# Designing a minibinder against a bacterial glutathione S-transferase

The target is glutathione S-transferase from Candidatus Liptonbacteria; the sequence used may be only one domain of it.

Target sequence: MQTKKQNQKIILHACTKADWQKAQKDQEYKVSSLDSEGFIHCSEADTIIGVANSHWKGRLDLVLLIIDSVKVKSEIKYELDPKGGKIYPHIYGPLNLDAVIKVKDFLPNSNGIFDKSSLSFLKTKTAV

Starting binder, 63 residues: QSYAGLTPFERRVVREAERYAAADDIPGFARLRNEYIDQLSPRGRERLLRMFERMVRRARARQ

Predicted structure:
Amino acid sequence: MQTKKQNQKIILHACTKADWQKAQKDQEYKVSSLDSEGFIHCSEADTIIGVANSHWKGRLDLVLLIIDSVKVKSEIKYELDPKGGKIYPHIYGPLNLDAVIKVKDFLPNSNGIFDKSSLSFLKTKTAV
Amino acid sequence: QSYAGLTPFERRVVREAERYAAADDIPGFARLRNEYIDQLSPRGRERLLRMFERMVRRARARQ
């Protein structure tokens, strides 16, 4: 009888629909940050909205990759932002597509701002 | 004392962070820190950073 795994975690990555379509043809996801920084930038539900509003206000062409981190073949490191701020997951290598369990349109509100409604498709723990 | 120099609020944050550290739950620790980092004094921020660095070292030693 095996002990249950306790640490199955969802991580998130926003990209263009075109980049996702290319990844499906290539049978793996790569992005330029692999070449320039060595890793793919990821977020979690509590940080992705802030990231999106910093970089992608008003964008209508994005999808969110919902990734089961247990299935990711490349190494995942949680690393401190260089300015000493928040800690983010980074994938050190290509992303295998079988780790992507859902792909959803990632849309801002009518004012071009991402908010909690942009993530309504995610399941969260409910205290009620 | 292990909580010397922390406000009562900061002590509560650190105690919760200790639960994630005891479970070796780096993602959970990251979420806690990301939630509260802007509400912590420099001393509280340094305490959480030292905990994170220790967790990372422990994870590497298991490789």
């Amino acid at each position: 009888m095996q002990t249950k795994k306790q640490n199955q975690k969802i991580i998130l990555h926003a990209c263009t629909k075109a980049d996702w379509q290319k990844a499906q043809k290539d049978q793996e996801y790569k992005v330029s940050s692999l070449d320039s920084e060595g890793f793919i930038h990821c977020s979690e539900a509590d940080t992705i909205i802030g990231v999106a509003n910093s970089h992608w206000k008003g964008r209508l062409d994005l999808v969110l990759l919902i990734i089961d981190s247990v299935k990711v073949k490349s190494e995942i490191k949680y690393e401190l932002d260089p300015k000493g701020g928040k800690i983010y997951p980074h994938i050190y290598g290509p992303l295998n597509l079988d780790a992507v369990i859902k792909v959803k349109d990632f849309l801002p509100n009518s004012n071009g701002i991402f908010d909690k409604s942009s993530l309504s498709f995610l399941k969260t723990k409910t205290a009620v | 004392q292990s909580y010397a120099g922390l406000t009562p609020f900061e002590r509560r944050v650190v105690r919760e962070a200790e639960r994630y550290a005891a479970a070796d739950d780096i993602p959970g620790f990251a979420r806690l820190r990301n939630e509260y980092i802007d509400q912590l004094s420099p001393r509280g921020r340094e305490r959480l950073l030292r905990m994170f660095e220790r967790m990372v070292r422990r994870a590497r030693a298991r490789q």

Every structure and every binding effect described here is a computed estimate, not a measurement, and would need experiments to confirm it.

## Aspartate 38 to glutamate

The first candidate makes one replacement in the starting design, aspartate 38 to glutamate. Asp38 sits in the binder's second helix and has no steady contact with the target. The candidate comes out ahead in the prediction and becomes the incumbent. Glu38 has no steady target contact either, so the contacts do not explain the gain. The charge is kept and only the side chain's length changes.

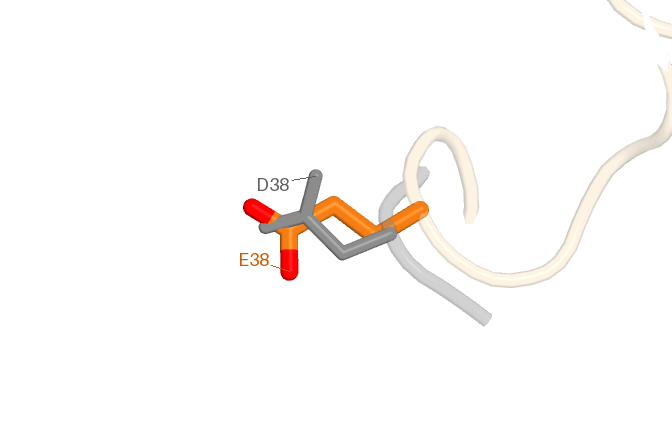
Aspartate 38 to glutamate, with the old side chain in gray and the new one in orange; no target residue, which would be blue, is close enough to be drawn. In every panel, a dashed line is a polar contact in that particular model; the text goes by what most predictions agree on, which may be fewer bonds.

## Arginine 31 to tyrosine, with phenylalanine 52 to valine

Two replacements come together here: arginine 31 to tyrosine in helix 2, and phenylalanine 52 to valine in helix 3. In the incumbent, Arg31 forms a salt bridge with the target's Glu44 and lies against its Gln8, while Phe52 rests on the target's Tyr78 and Ile87. The candidate is predicted to diminish binding severely, and the incumbent stays. The model no longer places the complex reliably, so there are no new contacts to read. Tyrosine cannot supply arginine's positive charge and valine is much smaller than phenylalanine, so either loss could contribute.

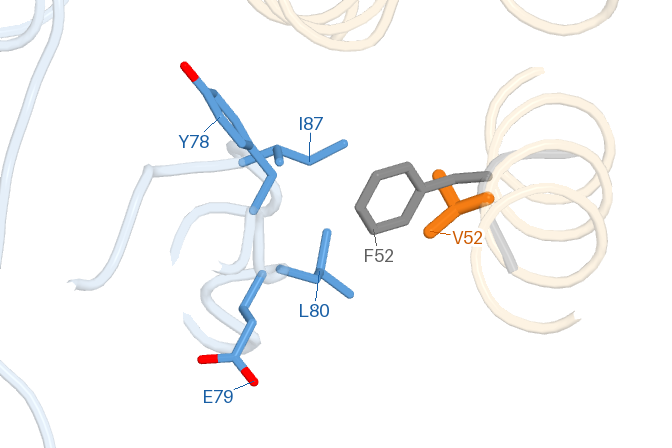
Phenylalanine 52 to valine, laid onto the earlier design's pose, near the target's Tyr78, Glu79, Leu80 and Ile87.

## Arginine 31 to glutamate, asparagine 34 to tyrosine, isoleucine 37 to threonine

All three positions are in helix 2. Arg31 holds its salt bridge to the target's Glu44. Asn34 lies against the target's Thr47 and Lys86, and its side chain hydrogen-bonds to the backbone of Ile87. Ile37 rests on Lys86. The predicted effect is strongly negative, and the incumbent is kept. Again there is no trustworthy pose. Glutamate at 31 would put a negative charge where the incumbent faces Glu44, a likely source of repulsion, though the three changes cannot be separated.

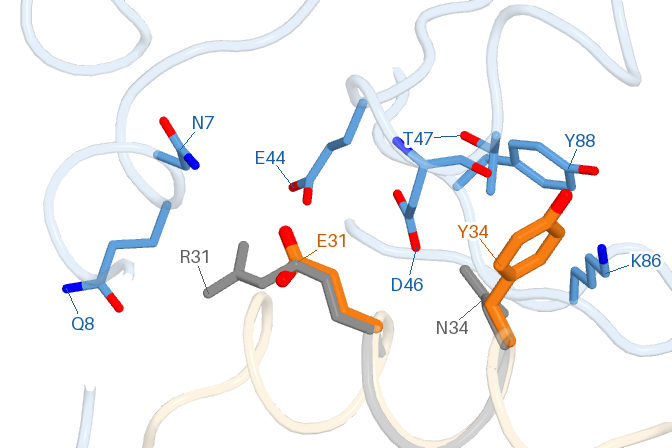
Arginine 31 to glutamate and asparagine 34 to tyrosine, laid onto the earlier design's pose, with the target's Gln8, Glu44, Thr47 and Lys86 among the residues drawn.

## Isoleucine 26 to arginine, arginine 33 to tyrosine, phenylalanine 52 to leucine

Ile26, in helix 2, rests on the target's Tyr78. Arg33, in the same helix, lies against Ile87 and uses its side chain to hydrogen-bond to the backbone of Gly85. Phe52 covers Tyr78 and Ile87 from helix 3. This candidate ranks far worse than the incumbent, which carries on. The modelled complex is too uncertain to show what the new residues do. One plausible cost is the charged arginine at 26, where a greasy side chain had met an aromatic ring.

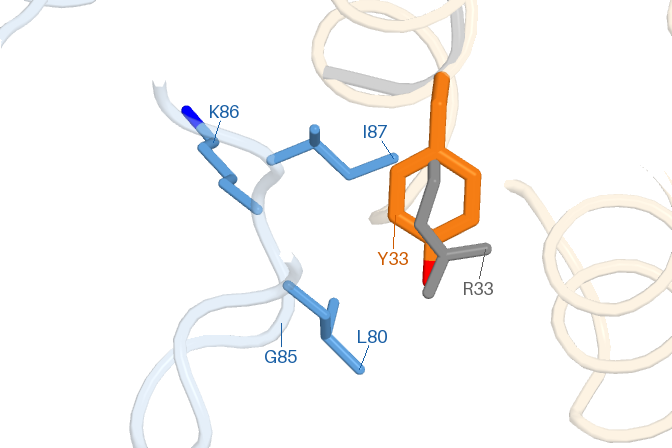
Arginine 33 to tyrosine, near the target's Leu80, Gly85, Lys86 and Ile87.

## Alanine 30 to arginine, with arginine 31 to tyrosine

Ala30 is a small helix 2 residue tucked against the target's Tyr78 and Ile87. Its neighbour Arg31 again contributes the salt bridge to Glu44. With both replaced, the candidate is expected to reduce affinity by a large margin, and the incumbent remains. No dependable pose comes out of the model. Arginine is far bulkier than alanine and tyrosine lacks the positive charge; the prediction does not say which matters more.

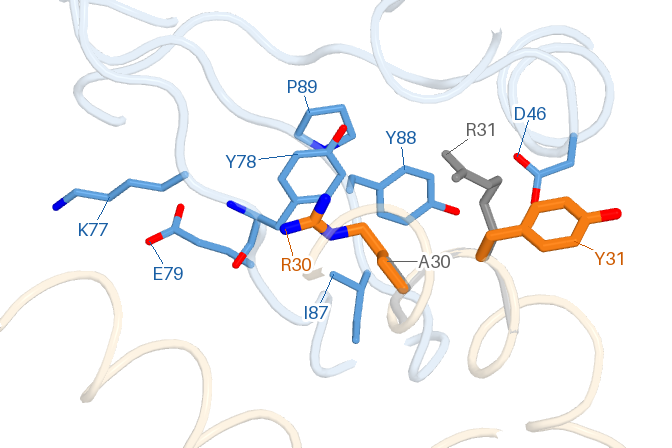
Alanine 30 to arginine and arginine 31 to tyrosine, laid onto the earlier design's pose, with the target's Tyr78 and Ile87 among the residues drawn.

## Isoleucine 26 to threonine

This single replacement returns to Ile26 and its contact with the target's Tyr78. The candidate comes out behind in the prediction, and the incumbent holds. Thr26 still touches Tyr78, so the contact survives in name. Threonine is smaller and more polar than isoleucine, which probably makes it a poorer partner for the ring.

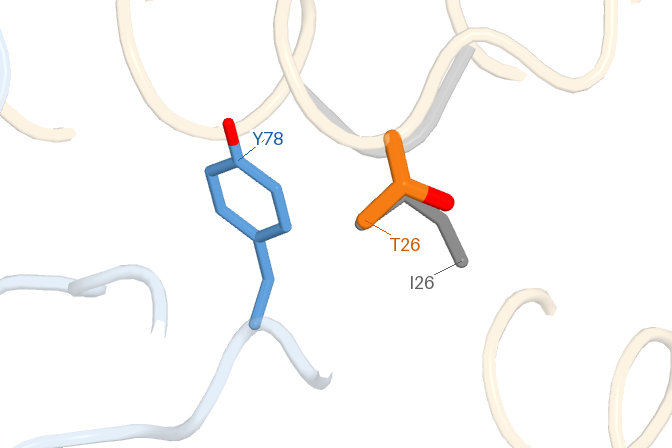
Isoleucine 26 to threonine, beside the target's Tyr78.

## Arginine 33 to tryptophan, isoleucine 37 to tyrosine, phenylalanine 52 to lysine

Three contact residues change at once: Arg33, with its hydrogen bond to the backbone of Gly85 and its packing on Ile87; Ile37, which rests on Lys86; and Phe52, which covers Tyr78 and Ile87. The candidate ranks worse, so the incumbent is unchanged. Trp33 does well by its contacts, reaching the target's Leu80 and Ile87 and keeping the hydrogen bond to Gly85's backbone. The backbone of the binder's Asn34 also gains a hydrogen bond to Lys86. But Tyr37 has no steady contact, and Lys52 only grazes Leu80 and Ile87. Putting a charged lysine in place of a large aromatic may outweigh the gains.

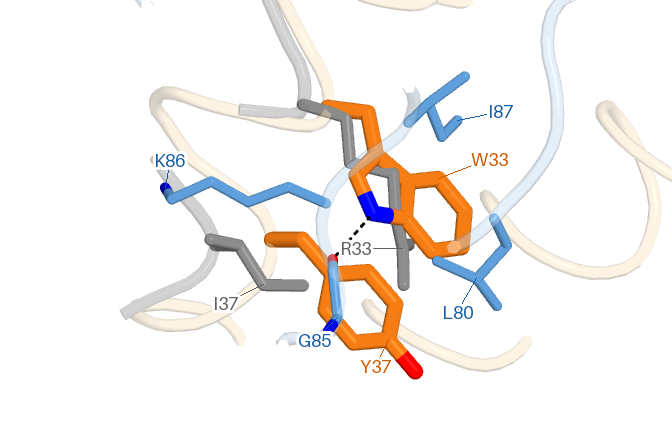
Arginine 33 to tryptophan and isoleucine 37 to tyrosine, near the target's Leu80, Gly85, Lys86 and Ile87.

## Phenylalanine 9 to leucine

Phe9 lies in helix 1, without steady contact with the target. Its replacement by leucine is predicted to boost binding, and the candidate becomes the new incumbent. Leu9 does not touch the target steadily either. Any benefit is presumably indirect, perhaps through the binder's own packing, but the contacts do not show it.

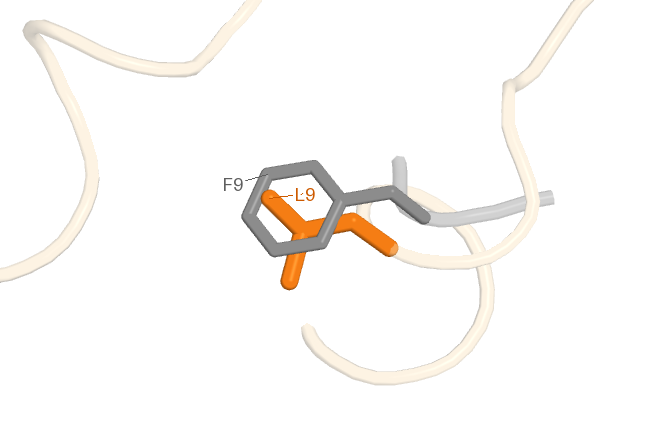
Phenylalanine 9 to leucine; no target residue is close enough to be drawn.

## Glycine 44 to valine

Gly44 is in helix 3 and, like position 9, makes no steady target contact. Valine here is predicted to diminish binding drastically, and the incumbent survives. Val44 makes no steady contact, so the interface offers no direct explanation. Valine is much bulkier than glycine and may disturb the binder itself.

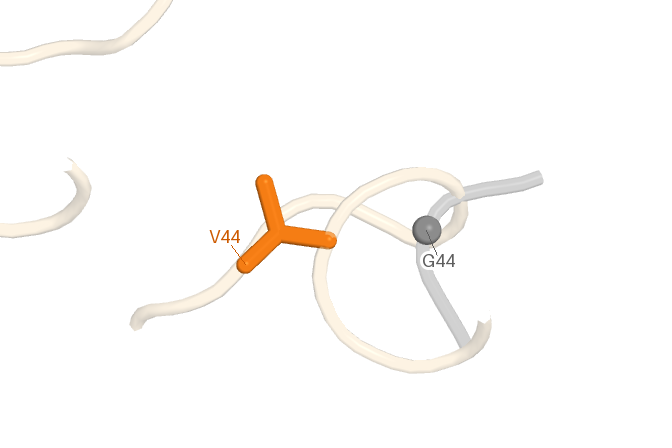
Glycine 44 to valine; no target residue is close enough to be drawn.

## Isoleucine 26 to phenylalanine

Position 26 is replaced alone once more, this time with an aromatic residue in place of the isoleucine that rests on the target's Tyr78. The predicted effect is negative, and the incumbent stays in place. Phe26 touches both Gln2 and Tyr78 of the target, yet the pose shifts and the binder's Arg31 loses its packing on Glu44. The larger ring may gain its contact at the expense of the overall fit.

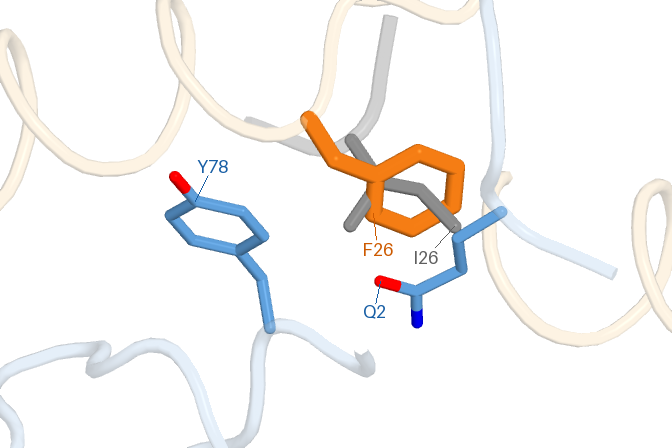
Isoleucine 26 to phenylalanine, beside the target's Gln2 and Tyr78.

## Tyrosine 3 to aspartate, isoleucine 26 to methionine, arginine 33 to phenylalanine

Tyr3 is in a loop without steady target contact. Ile26 rests on Tyr78, and Arg33 hydrogen-bonds through its side chain to the backbone of Gly85. The three replacements together are expected to enhance affinity, and this candidate takes over as the incumbent. Met26 keeps the contact with Tyr78. Phe33 gives up the hydrogen bond but packs on the target's Leu80 and Ile87, and the binder's Phe52 now also reaches Glu79. Against that, Arg31 loses its packing on Glu44 and Ile37 its packing on Lys86. An aromatic side chain facing greasy residues is a reasonable explanation, but credit cannot be divided among the three.

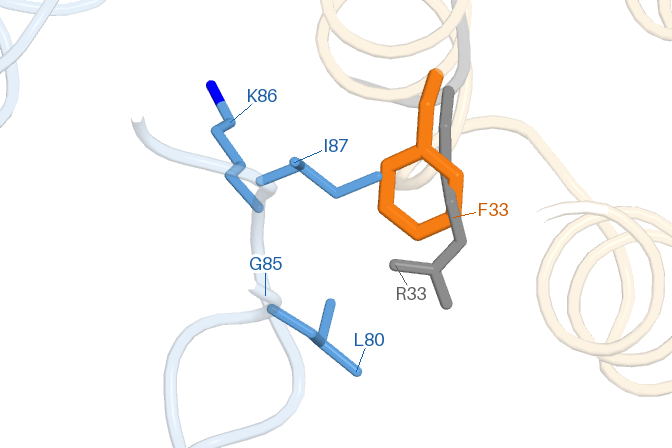
Arginine 33 to phenylalanine, near the target's Leu80, Gly85, Lys86 and Ile87.

## Alanine 59 to arginine

Ala59 sits in helix 3 with no steady target contact. Replacing it with arginine leaves the prediction essentially level, and the incumbent is retained. Arg59 finds no steady contact either, which fits the neutral result.

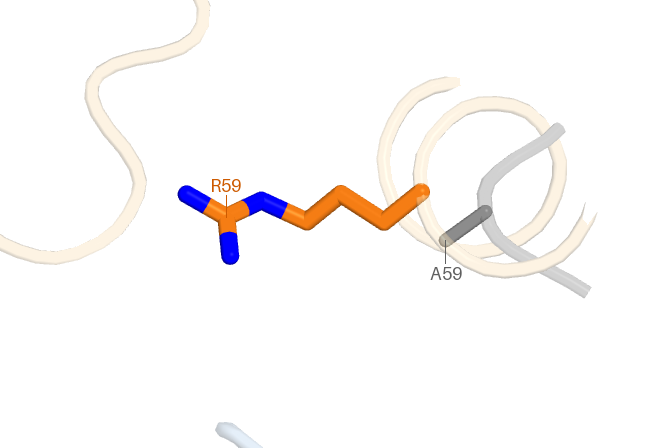
Alanine 59 to arginine; no target residue is close enough to be drawn.

## Aspartate 24 to methionine, with isoleucine 37 to glutamate

Asp24 is a loop residue without steady target contact, and Ile37 now only grazes the target's Gly85. The pair ranks better than the incumbent and replaces it. Met24 still makes no steady contact, but Glu37 lies along Lys86 and forms a salt bridge with it. The backbone of Asn34 hydrogen-bonds to Lys86, and the side chain of Arg45 to the backbone of Gly85. Phe33 loses Leu80 and Phe52 loses Glu79. The new pairing of opposite charges is the likeliest reason, although a contribution from Met24 cannot be excluded.

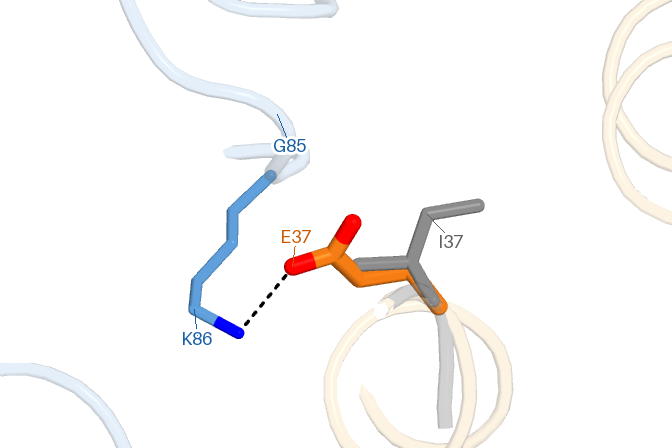
Isoleucine 37 to glutamate, near the target's Gly85 and Lys86.

## Alanine 30 to isoleucine

Ala30 still nestles against the target's Tyr78 and Ile87. Swapping it for isoleucine puts the candidate far behind in the prediction, and the incumbent stands. Ile30 touches the same two residues, but its neighbours pay: Met26 and Pro27 lose Tyr78, and Phe29 loses Ile87. Phe33 gains Leu80 and Glu37 gains Gly85, evidently not enough. The extra bulk probably pushes the surrounding residues out of place.

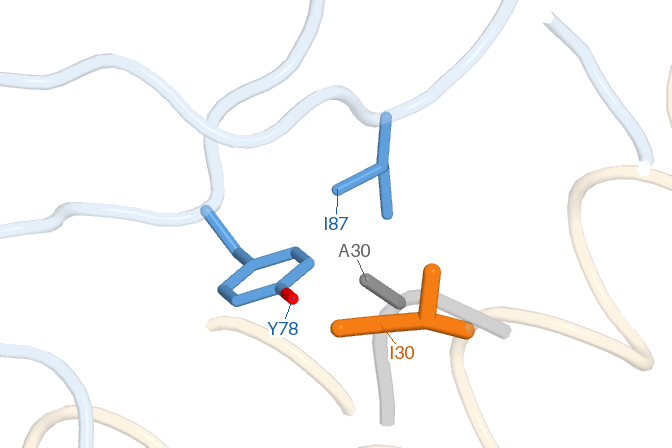
Alanine 30 to isoleucine, beside the target's Tyr78 and Ile87.

## Phenylalanine 33 to arginine, glutamate 37 to aspartate, glutamate 38 to aspartate

Phe33 packs on the target's Ile87, Glu37 holds its salt bridge with Lys86, and Glu38 just grazes Lys86. Changing all three is predicted to weaken binding greatly, leaving the incumbent where it was. Arg33 touches Ile87 and hydrogen-bonds to the backbone of Gly85, but Asp37 makes only slight contact around Lys86 and Asp38 none that is steady. Arg45 also loses its hydrogen bond to Gly85's backbone, and Leu49 its packing on Leu80. Aspartate's shorter side chain may be unable to keep the salt bridge.

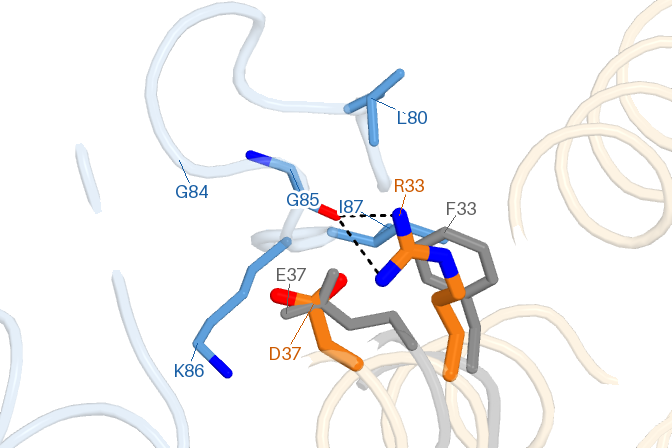
Phenylalanine 33 to arginine and glutamate 37 to aspartate, near the target's Leu80, Gly84, Gly85, Lys86 and Ile87.

## Phenylalanine 33 to isoleucine

Here Phe33, which packs on the target's Ile87, is replaced alone. The candidate ranks far worse, and the incumbent is not displaced. Ile33 still touches Ile87, but the binder's Phe29 loses its hold on that residue. Isoleucine is greasy too, so the loss probably reflects the missing size or aromatic character.

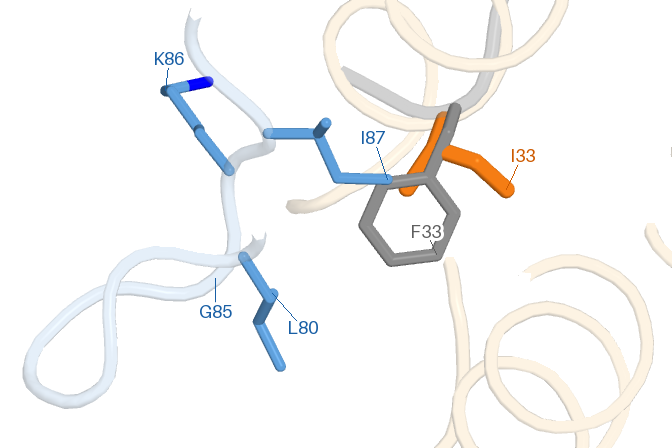
Phenylalanine 33 to isoleucine, near the target's Leu80, Gly85, Lys86 and Ile87.

## Glutamate 37 to tryptophan, with glutamine 63 to asparagine

Glu37 makes the salt bridge with the target's Lys86; Gln63, in the loop at the binder's end, has no steady target contact. The predicted effect is heavily negative, so the incumbent stays. The model offers no reliable pose. Tryptophan cannot provide the negative charge that paired with Lys86, which probably accounts for much of the loss.

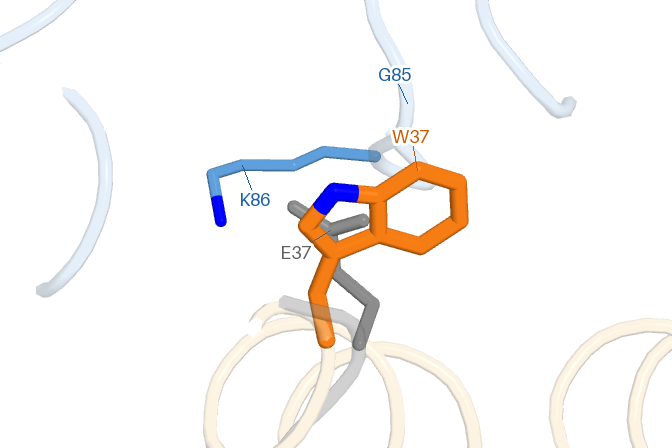
Glutamate 37 to tryptophan, laid onto the earlier design's pose, near the target's Gly85 and Lys86.

## The final design

The best design overall is the candidate that brought in methionine 24 and glutamate 37, built on the earlier accepted replacements.

Final binder: QSDAGLTPLERRVVREAERYAAAMDMPGFARLFNEYEEQLSPRGRERLLRMFERMVRRARARQ

It ranks far better than the starting design in the prediction, and its modelled interface is confident. It differs from the start by aspartate 3, leucine 9, methionine 24, methionine 26, phenylalanine 33, glutamate 37 and glutamate 38.

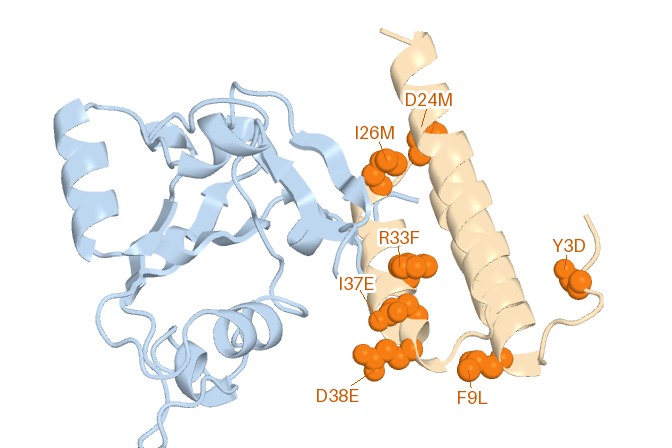
The whole final complex, with the target in pale blue, the binder in pale orange, and the side chains that differ from the start as orange spheres.

## What this target wants from a binder

The predictions favor a second helix that sets greasy side chains against the target's Tyr78 and Ile87 and charged ones against Glu44 and Lys86. Position 30 should stay small: isoleucine alone is strongly disfavored, and arginine fails alongside another change. Position 26 suits a flexible, greasy side chain. Threonine and phenylalanine both rank behind isoleucine, while methionine appears only in a successful group.

Position 33 favors phenylalanine in the final setting, where isoleucine is clearly worse. Arginine served in the starting design, and its later return came with other changes. Position 37 favors glutamate facing Lys86, though every test there included another replacement. Arg31, facing Glu44, looks worth keeping, as does Phe52 over Tyr78 and Ile87; every candidate that changed either fell behind, but always in combination. Asn34 also looks valuable for its hydrogen bonds, on thinner evidence.

What to avoid is bulk at position 30, the loss of charges that pair with Glu44 or Lys86, and the assumption that keeping a contact keeps its value. Residues away from the interface deserve care too: glycine 44 tolerates valine very poorly in the prediction, while leucine 9 and glutamate 38 help for reasons the contacts do not reveal.